Target, a FeoA domain-containing protein from Lachnospiraceae: MTLTEGKIGCVYQVERLQVKETVTRRLEALGVNEQTKITILNNKRNGSTIIRVRGTRLALGRLITDGIFIKEVQG
Starting binder, a 72-residue minibinder: MELSEKEKEEIKELGELARKLGASEKFTDFAVDAFKDFLREADANGEKIKSVEFFKDDNGKPDSMAVQAKKQ

Predicted structure:
Amino acid sequence: MTLTEGKIGCVYQVERLQVKETVTRRLEALGVNEQTKITILNNKRNGSTIIRVRGTRLALGRLITDGIFIKEVQG
Amino acid sequence: MELSEKEKEEIKELGELARKLGASEKFTDFAVDAFKDFLREADANGEKIKSVEFFKDDNGKPDSMAVQAKKQ
């Protein structure tokens, strides 16, 4: 499933990133890579998603959220 | 909880910066709204905003934002 489909308050684990290389590099520098746990804090109607990864909060547009693949984790 | 006058000015400045970088009105509204929530969370957790970064799409327009906060 993609990050766009994630549920508020749930924790997911990143399976892979399929976004532009420049965006991938920035996400990895912020600690977002394969196996990273992320928390979905909020969703917006246009498909944009607000997440937390460690000490970073990200407000991601749909183009990016459609390219981040996630799986459920416990909790 | 009400944001301070300083925080309200920071939100205004964020919106102006996003527009100067070529952000759409839709993204600017999204970023401002998200930033307000980040400020409220930071205040509640005793954190300060450390940095704000915009990510650009293929057209050079901001379409995502990262905000880092640090415990005081």
């Amino acid at each position: 499933m993609t990050l766009t489909e994630g549920k508020i308050g749930c924790v997911y684990q990143v399976e892979r990133l399929q976004v532009k290389e420049t965006v991938t590099r920035r996400l990895e520098a912020l600690g977002v890579n394969e196996q990273t746990k992320i928390t979905i804090l909020n969703n917006k109607r246009n498909g944009s998603t607000i997440i937390r990864v460690r000490g970073t909060r990200l407000a991601l547009g749909r183009l990016i959220t459609d390219g981040i693949f996630i799986k459920e984790v416990q909790g | 909880m009400e944001l301070s006058e300083k925080e309200k000015e920071e939100i205004k400045e964020l919106g102006e910066l996003a527009r100067k970088l070529g952000a759409s009105e839709k993204f600017t509204d999204f970023a401002v709204d998200a930033f307000k929530d980040f400020l409220r969370e930071a205040d509640a957790n005793g954190e300060k905003i450390k940095s704000v970064e915009f990510f650009k799409d293929d057209n050079g327009k901001p379409d995502s934002m990262a905000v880092q906060a640090k415990k005081q």

All structures here were computer predictions, and the rankings were calculated from the modelled interfaces, not measured.

The first mutant carried Phe30→Leu + Ala69→Tyr, and it ranked lower than the starting design, which stayed the parent. Phe30, on the binder's second helix, had packed against the target's Lys44, Ser48, Ala59 and Leu60. Leu30 kept only a slight contact with the target's Asn46. On the second strand, Tyr69 did gain packing and a backbone-to-backbone hydrogen bond with the target's Arg57, where Ala69 had only grazed it. The likeliest reason for the drop is that leucine, smaller and not aromatic, left much of Phe30's surface uncovered.

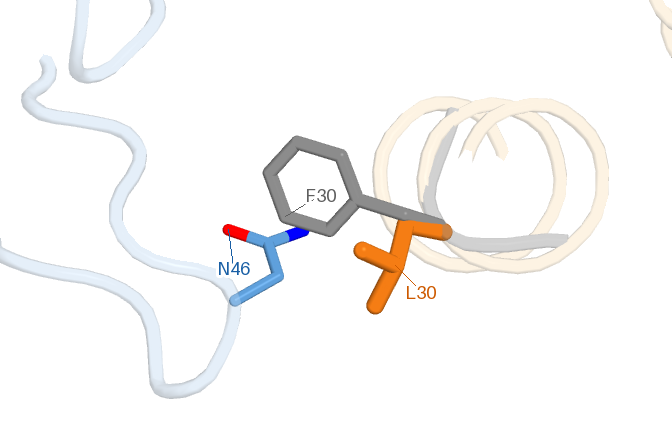
Phe30→Leu, with the old side chain in gray, the new one in orange and the target's Asn46 in blue; the old binder is laid onto the new pose. Here and below, any dashes link polar atoms that lie close in one sampled model; some don't hold up in repeat predictions, and the text doesn't count them.

Next came Phe30→Lys + Gln68→Tyr, a mutant that ranked far lower, so the parent was unchanged. Position 30 lost its aromatic ring to a charged chain, and Gln68, a second-strand residue that had packed on and hydrogen-bonded to the target's Thr56, became a large aromatic. The prediction did not settle on a reliable placement for this complex, so no new contacts could be read. A positive charge facing the target's Lys44 was probably unwelcome, but the two substitutions were not separated.

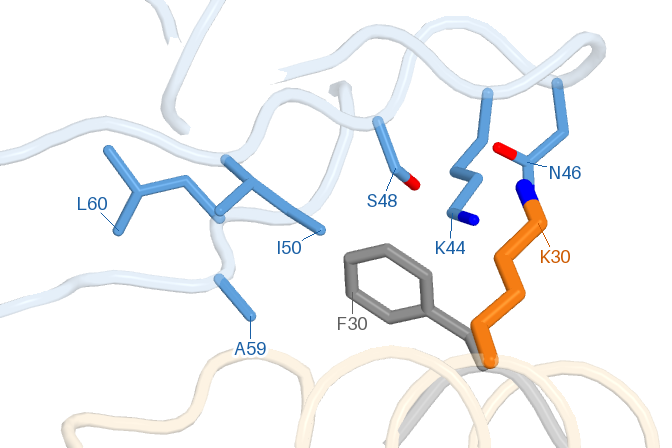
Phe30→Lys laid onto the earlier design's pose, near the target's Lys44, Asn46, Ser48, Ile50, Ala59 and Leu60.

Glu53→Tyr was tried alone. This mutant ranked level with the parent and was not carried forward. Glu53, on the first strand, had formed a salt bridge with the target's Arg26; Tyr53 packed on the same arginine instead. The binder also shifted in its pose: Glu41 gained a salt bridge with the target's Lys44, while Ser64 lost its contacts with Leu60 and Gly61. An aromatic ring can lie against an arginine side chain, which may be why losing the charge pair cost nothing overall.

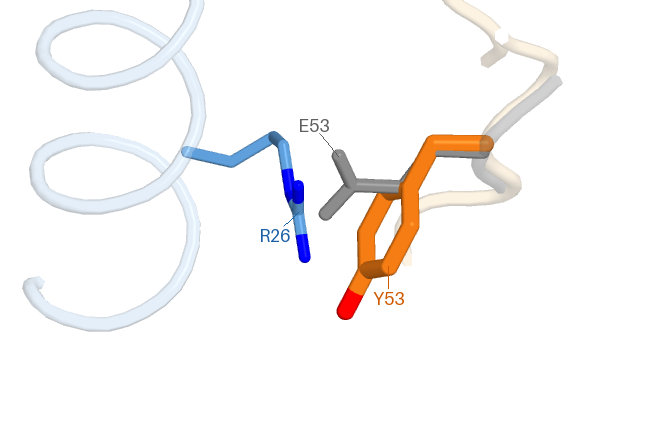
Glu53→Tyr beside the target's Arg26, with the old binder laid onto the new pose.

Asp37→Met, another single substitution, ranked higher and became the new parent. Asp37 sat on the second helix and had made only a slight contact with the target's Lys44. Met37 packed on the target's Leu41, Asn42 and Ile50, and neighbouring Phe30 added Ile50 to its own contacts, although Phe38 gave up Ala59. The gain probably came from putting a long, nonpolar side chain beside leucine and isoleucine, where a short acid had found little to hold.

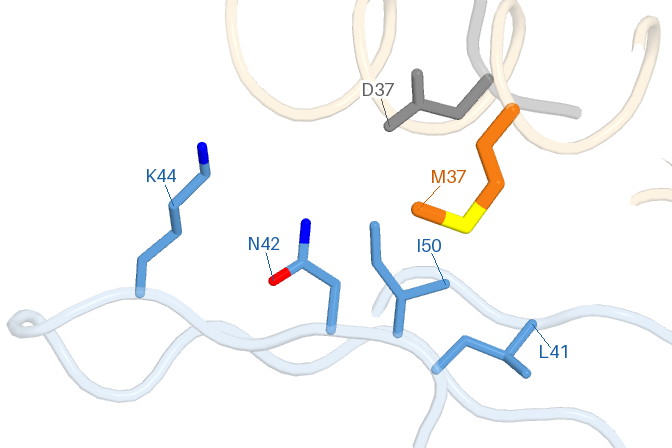
Asp37→Met, with the target's Leu41, Asn42, Lys44 and Ile50.

The next mutant combined Lys26→Asp + Ser64→Gly + Gln68→Thr. It ranked higher and replaced the parent. Lys26, on the second helix, had only brushed the target's Asn46, and Asp26 made no lasting contact. On the second strand, Gly64 exchanged Ser64's packing on Leu60 for faint contacts with Ala59, Leu60 and Ile64, while Thr68 still packed on the target's Thr56. Phe55 picked up Leu27 and Leu60. Perhaps the smaller residue at 64 left room for Phe55 to reach Leu60, but the credit cannot be divided among the three.

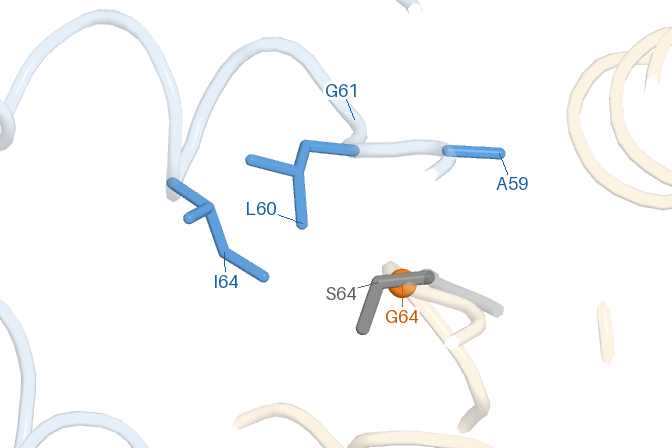
Ser64→Gly, with the target's Ala59, Leu60, Gly61 and Ile64.

Phe27→Leu + Phe55→Leu ranked about level with the parent, which was retained. Phe27, on the second helix, had touched the target's Ala59 and Gly61 lightly, and Leu27 lost even that. The larger change was on the first strand: Phe55 had packed on Arg26, Leu27, Leu30, Leu60 and Ile64 of the target, whereas Leu55 kept only Arg26. So much lost packing would suggest a lower rank, and the contacts do not explain why none followed.

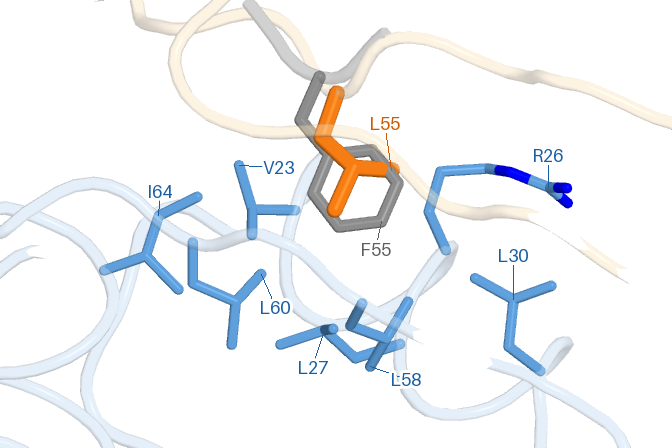
Phe55→Leu, with the target's Val23, Arg26, Leu27, Leu30, Leu58, Leu60 and Ile64.

With Phe38→Ala + Lys61→Arg + Asp63→Phe, the mutant ranked lower and the parent stood. Phe38, on the second helix, had packed on the target's Ile50 and Arg57; Ala38 scarcely reached Arg57. Residue 61, in a loop, made no lasting contact as lysine or as arginine. On the second strand, Phe63 gained packing on Val23 and Ile64 but lost the backbone-to-backbone hydrogen bond that Asp63 had shared with the target's Gly61. Alanine was probably too small to replace Phe38, though the change at 63 may have contributed.

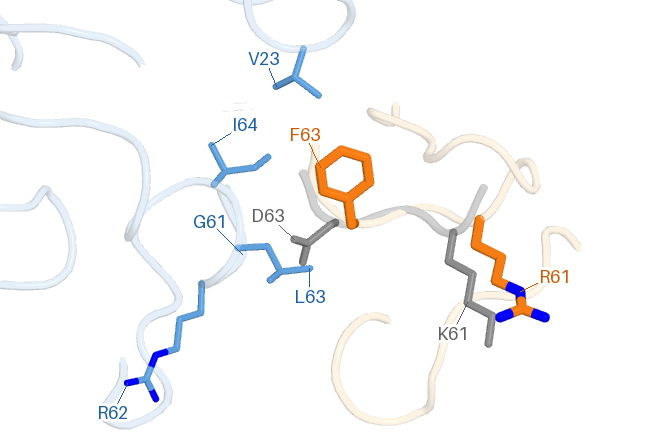
Asp63→Phe and Lys61→Arg, with the target's Val23, Gly61, Arg62, Leu63 and Ile64.

Phe55→Lys + Lys56→Gln + Gly64→Ile ranked about the same as the parent and was set aside. Lys55 kept packing only on the target's Leu30. Next to it on the first strand, Gln56 made a hydrogen bond through its backbone to Arg26, and across on the second strand Ile64 packed on Leu30, Leu60 and Ile64 of the target. Two salt bridges disappeared, Glu53 with Arg26 and Asp58 with Lys20, while Asp63 gained one with Arg26. Nonpolar Ile64 may have made up for some of the packing lost with Phe55.

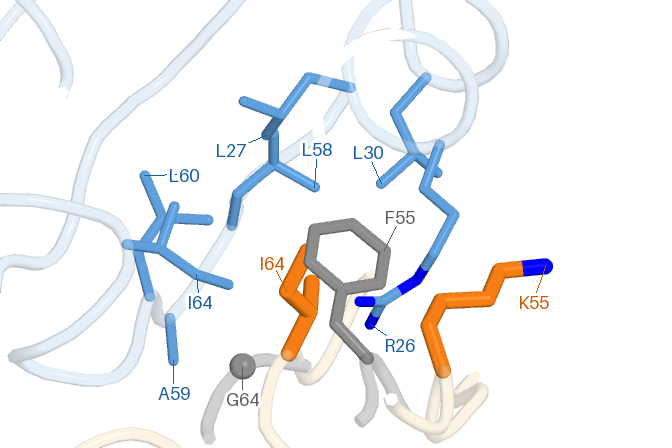
Phe55→Lys and Gly64→Ile, with the target's Arg26, Leu27, Leu30, Leu58, Ala59, Leu60 and Ile64.

The mutant with Phe30→Gln + Val67→Glu ranked far lower, leaving the parent in place. Phe30 had by then been packing on Lys44, Ser48, Thr49, Ile50, Ala59 and Leu60 of the target; Gln30 only grazed Asn46. Val67, on the second strand, had paired backbone to backbone with the target's Arg57. Glu67 lost that hydrogen bond and packed on Leu30, Thr56 and Leu58. The pose moved, and Glu41 lost its salt bridge with Arg57. Two polar side chains facing largely nonpolar neighbours probably hurt, in shares that cannot be told apart.

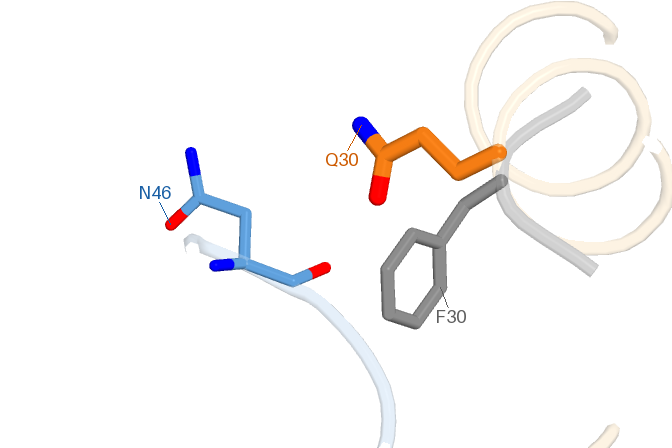
Phe30→Gln near the target's Asn46, with the old binder laid onto the new pose.

Glu53→Trp + Met65→Tyr + Ala69→Gln left the rank about where it was, and the parent did not change. Trp53 packed on the target's Arg26 in place of Glu53's salt bridge, much as Tyr53 had. Tyr65, on the second strand, kept both the packing on Ala59 and the backbone-to-backbone hydrogen bond with it. Gln69 added a hydrogen bond to Arg57, which Ala69 had barely met. The key contacts were replaced or preserved, which probably accounts for the even result.

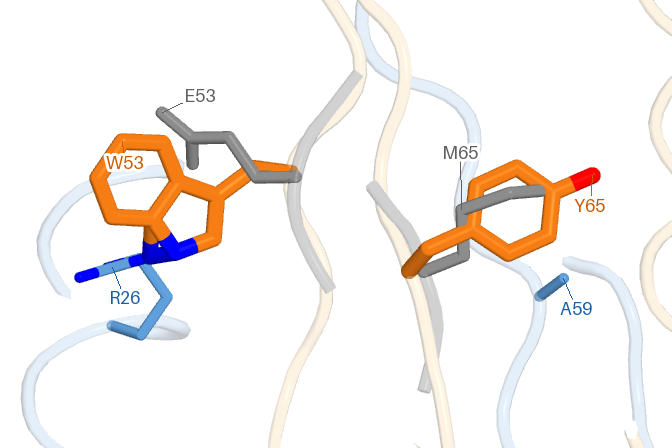
Met65→Tyr and Glu53→Trp, with the target's Arg26 and Ala59.

Phe30→Trp + Asn45→Ile ranked lower, and the parent was kept. Trp30 still packed on the target's Lys44, Ser48, Ala59 and Leu60 and added Gly61, but it lost Thr49 and Ile50. Ile45, also on the second helix, brushed Arg52 and Arg57, where Asn45 had brushed Arg57 alone. Tryptophan's extra bulk may have suited this spot less well than phenylalanine, but so many contacts survived that they explain the drop only weakly.

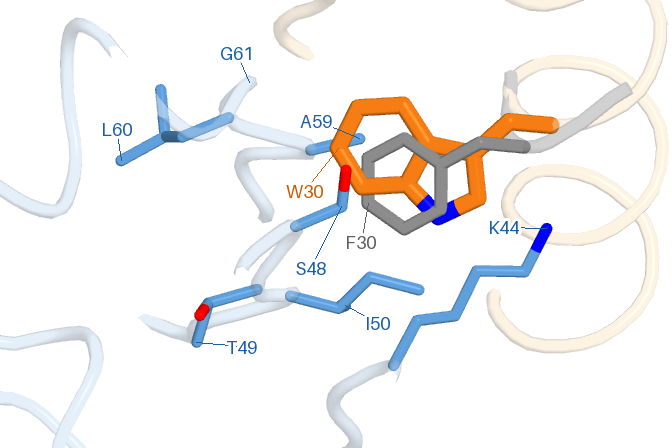
Phe30→Trp, with the target's Lys44, Ser48, Thr49, Ile50, Ala59, Leu60 and Gly61.

The mutant carrying Asp33→Leu + Asp58→Glu was about even with the parent and went no further. Asp33, on the second helix, had touched the target's Lys44 only faintly; Leu33 made no lasting contact. In the loop, Asp58 had formed a salt bridge with the target's Lys20, while the longer Glu58 merely grazed it. The acid stayed but the salt bridge did not, so this charge pair probably added little to the predicted ranking.

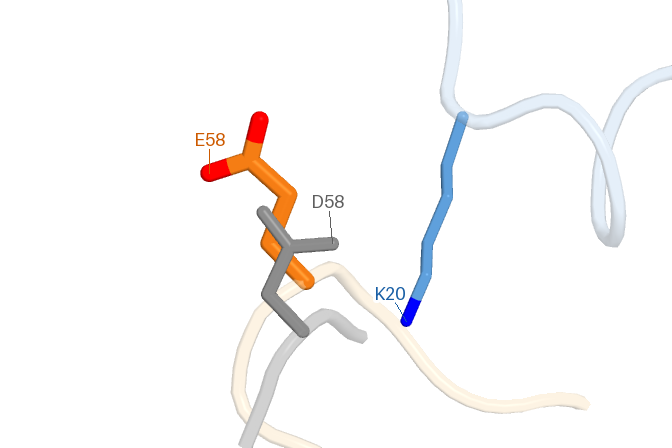
Asp58→Glu, with the target's Lys20.

Gly64→Asp + Val67→Arg ranked far lower, so the parent remained. Asp64 formed a backbone-to-backbone hydrogen bond with the target's Gly61, which Gly64 had not. Arg67 lost the one that Val67 had made with Arg57, and only skimmed Leu30, Arg57 and Leu58. The pose shifted, and Phe30 lost Lys44, Ser48 and Ile50. Charge at position 67, beside two target leucines, was probably unfavourable, as the earlier Glu67 mutant also hinted, but Asp64 may share the blame.

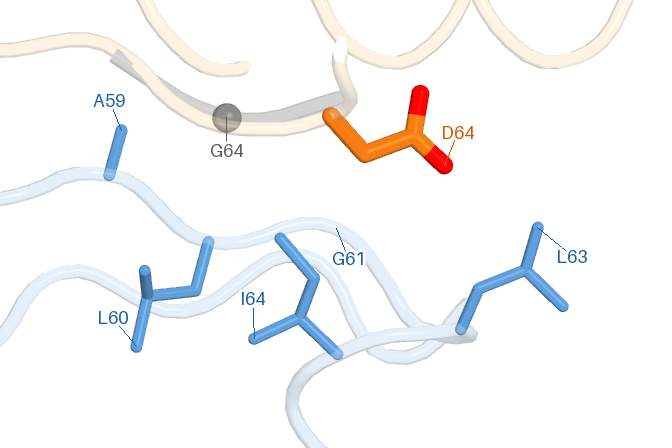
Gly64→Asp, with the target's Ala59, Leu60, Gly61, Leu63 and Ile64.

Phe30→Val + Ala34→Ser + Glu41→Asp ranked lower and did not displace the parent. All three residues lie on the second helix. Val30 retained only the packing on the target's Ser48. Ser34 barely touched Ile50 and Ala59, where Ala34 had packed on Ile50. Asp41 kept the salt bridge with Arg57 and formed another with Arg52. The added charge pairing did not make up for the rest, and the small Val30 is the likeliest reason, though not an isolated one.

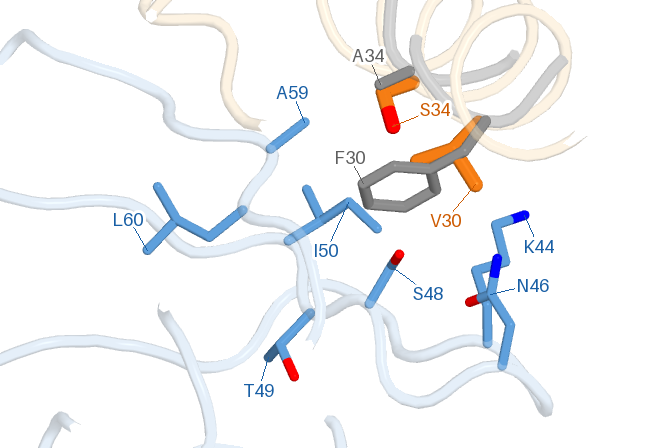
Phe30→Val and Ala34→Ser, with the target's Lys44, Asn46, Ser48, Thr49, Ile50, Ala59 and Leu60.

Phe30→Arg + Phe55→Val also ranked lower, and the parent held its place. Arg30 packed on the target's Gly47 and hydrogen-bonded to Ser48, but left Lys44, Ile50, Ala59 and Leu60. Val55 held on to Ile64 alone out of Phe55's five partners. In the loop, Asp58 exchanged its salt bridge with Lys20 for a backbone hydrogen bond to the same residue. Both substitutions removed broad aromatic packing, which is probably what lowered the rank.

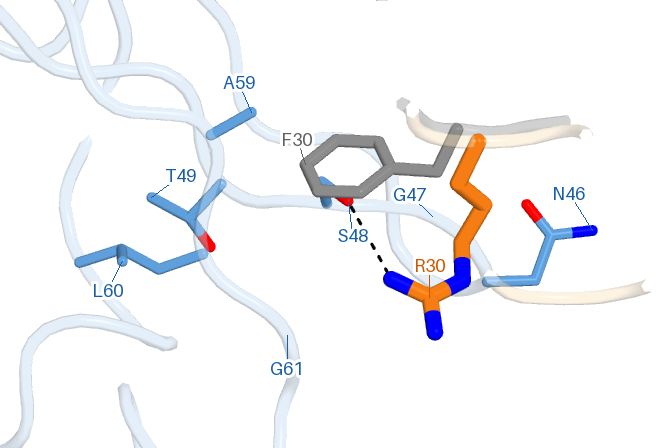
Phe30→Arg, with the target's Asn46, Gly47, Ser48, Thr49, Ala59, Leu60 and Gly61.

For Met37→Leu + Glu47→Gln + Met65→Phe, the rank was again lower and the parent was unchanged. Leu37 had no lasting contact, whereas Met37 had packed on the target's Ile50. Gln47, on the first strand, only grazed Arg57, which Glu47 had held in a salt bridge. Phe65 kept both the packing and the backbone pairing with Ala59. The losses at 37 and 47 are therefore the likelier causes, since neutral glutamine cannot form a salt bridge.

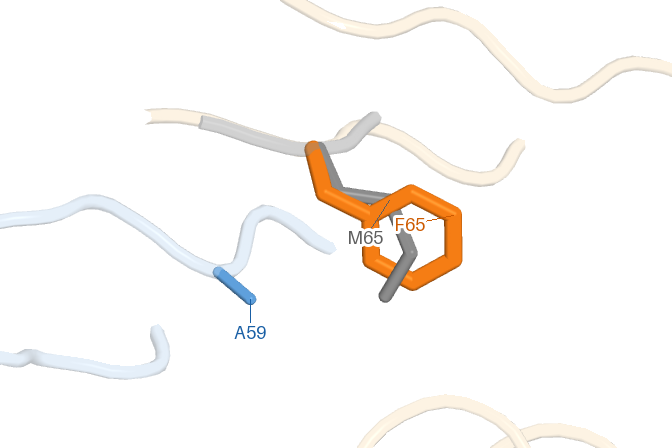
Met65→Phe, with the target's Ala59.

Phe55→Met + Asp63→Ile ranked higher and became the parent. Met55 packed on Arg26, Leu27, Leu60 and Ile64 of the target, giving up only Leu30 from Phe55's set. Ile63 preserved the backbone-to-backbone hydrogen bond with Gly61 and added packing on the target's Leu63 and Ile64. The gain probably reflects a nonpolar side chain replacing an acid beside nonpolar residues, but the pair was not tested apart.

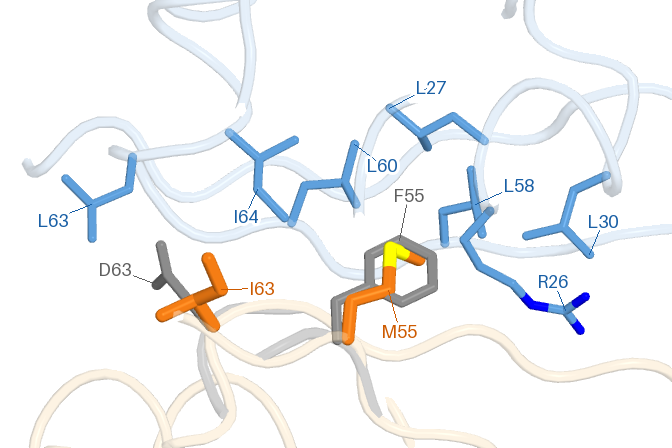
Phe55→Met and Asp63→Ile, with the target's Arg26, Leu27, Leu30, Leu58, Leu60, Leu63 and Ile64.

The mutant with Phe38→Ala + Glu41→Asp ranked lower than this new parent, which was kept. Ala38 again lost the packing on the target's Ile50 and Arg57, down to a faint touch on Arg57. Asp41 both packed on Arg57 and kept its salt bridge. New hydrogen bonds appeared from Thr68 to Thr56 and between the backbones of Ala69 and Gly55, yet Phe30 lost Leu60. With the charge pair intact, the missing ring at 38 is the more likely cause.

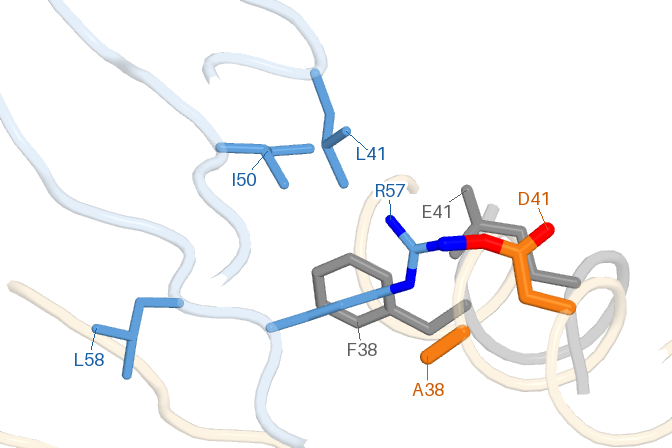
Glu41→Asp and Phe38→Ala, with the target's Leu41, Ile50, Arg57 and Leu58.

Glu41→Met + Glu53→Tyr ranked higher and was carried forward. Met41 gave up the salt bridge with the target's Arg57 but packed on that arginine and on Leu41. Tyr53 once more replaced a salt bridge with packing on Arg26. Met37 gained Asn42, Asp57 made a backbone hydrogen bond to Lys20, and Met55 lost Leu60. Glu53→Tyr alone had been neutral in an earlier parent, so Met41's nonpolar reach may have mattered more, but that remains a guess.

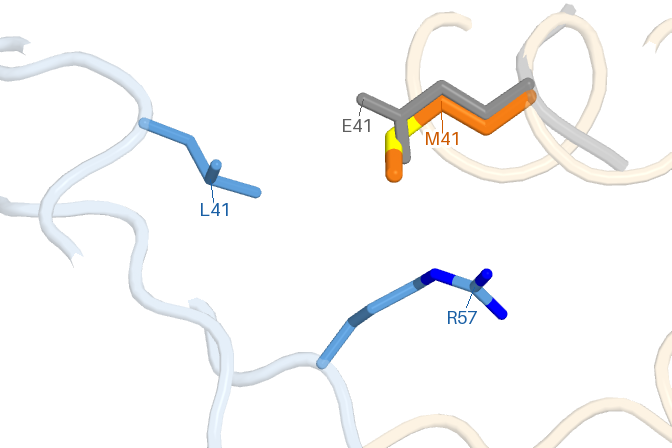
Glu41→Met, with the target's Leu41 and Arg57.

This last mutant was the best of the series, and it ranked far higher than the starting design. Its interface was predicted with confidence, and it differs from the start at positions 26, 37, 41, 53, 55, 63, 64 and 68.

Final binder: MELSEKEKEEIKELGELARKLGASEDFTDFAVDAFKMFLRMADANGEKIKSVYFMKDDNGKPIGMAVTAKKQ

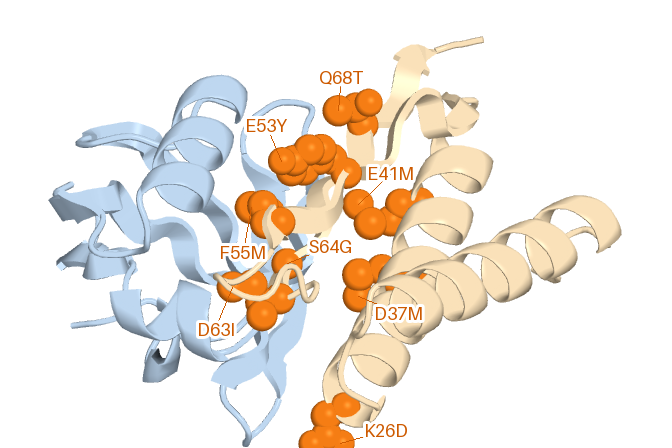
The whole final complex, with the target in pale blue, the binder in pale orange and the side chains that differ from the start as orange spheres.

Taken together, the predictions favored a binder that covers this target with a mostly nonpolar face. Position 30 on the second helix called for phenylalanine: leucine, valine, lysine, glutamine, arginine and tryptophan all ranked lower there, though always alongside other substitutions. Phe38 looked worth keeping, since both mutants with alanine fell. Methionine at 37 had the clearest support, having been tested alone; methionine at 41 was favored only in company with Tyr53.

On the strands, position 53 took either an acid or an aromatic against the target's Arg26. Position 55 tolerated several side chains and did best as methionine, paired with Ile63. That isoleucine added packing while keeping the backbone bond to Gly61. Position 65 kept its hold on Ala59 as methionine, tyrosine or phenylalanine. Val67 seemed best left alone, because both mutants with a charge there fell far. Glu47 was probably useful as the remaining salt-bridge partner for the target's Arg57, while the one between Asp58 and Lys20 appeared dispensable.

What the predictions warned against was shrinking or charging position 30, trimming Phe38 to alanine, and placing charge at 67.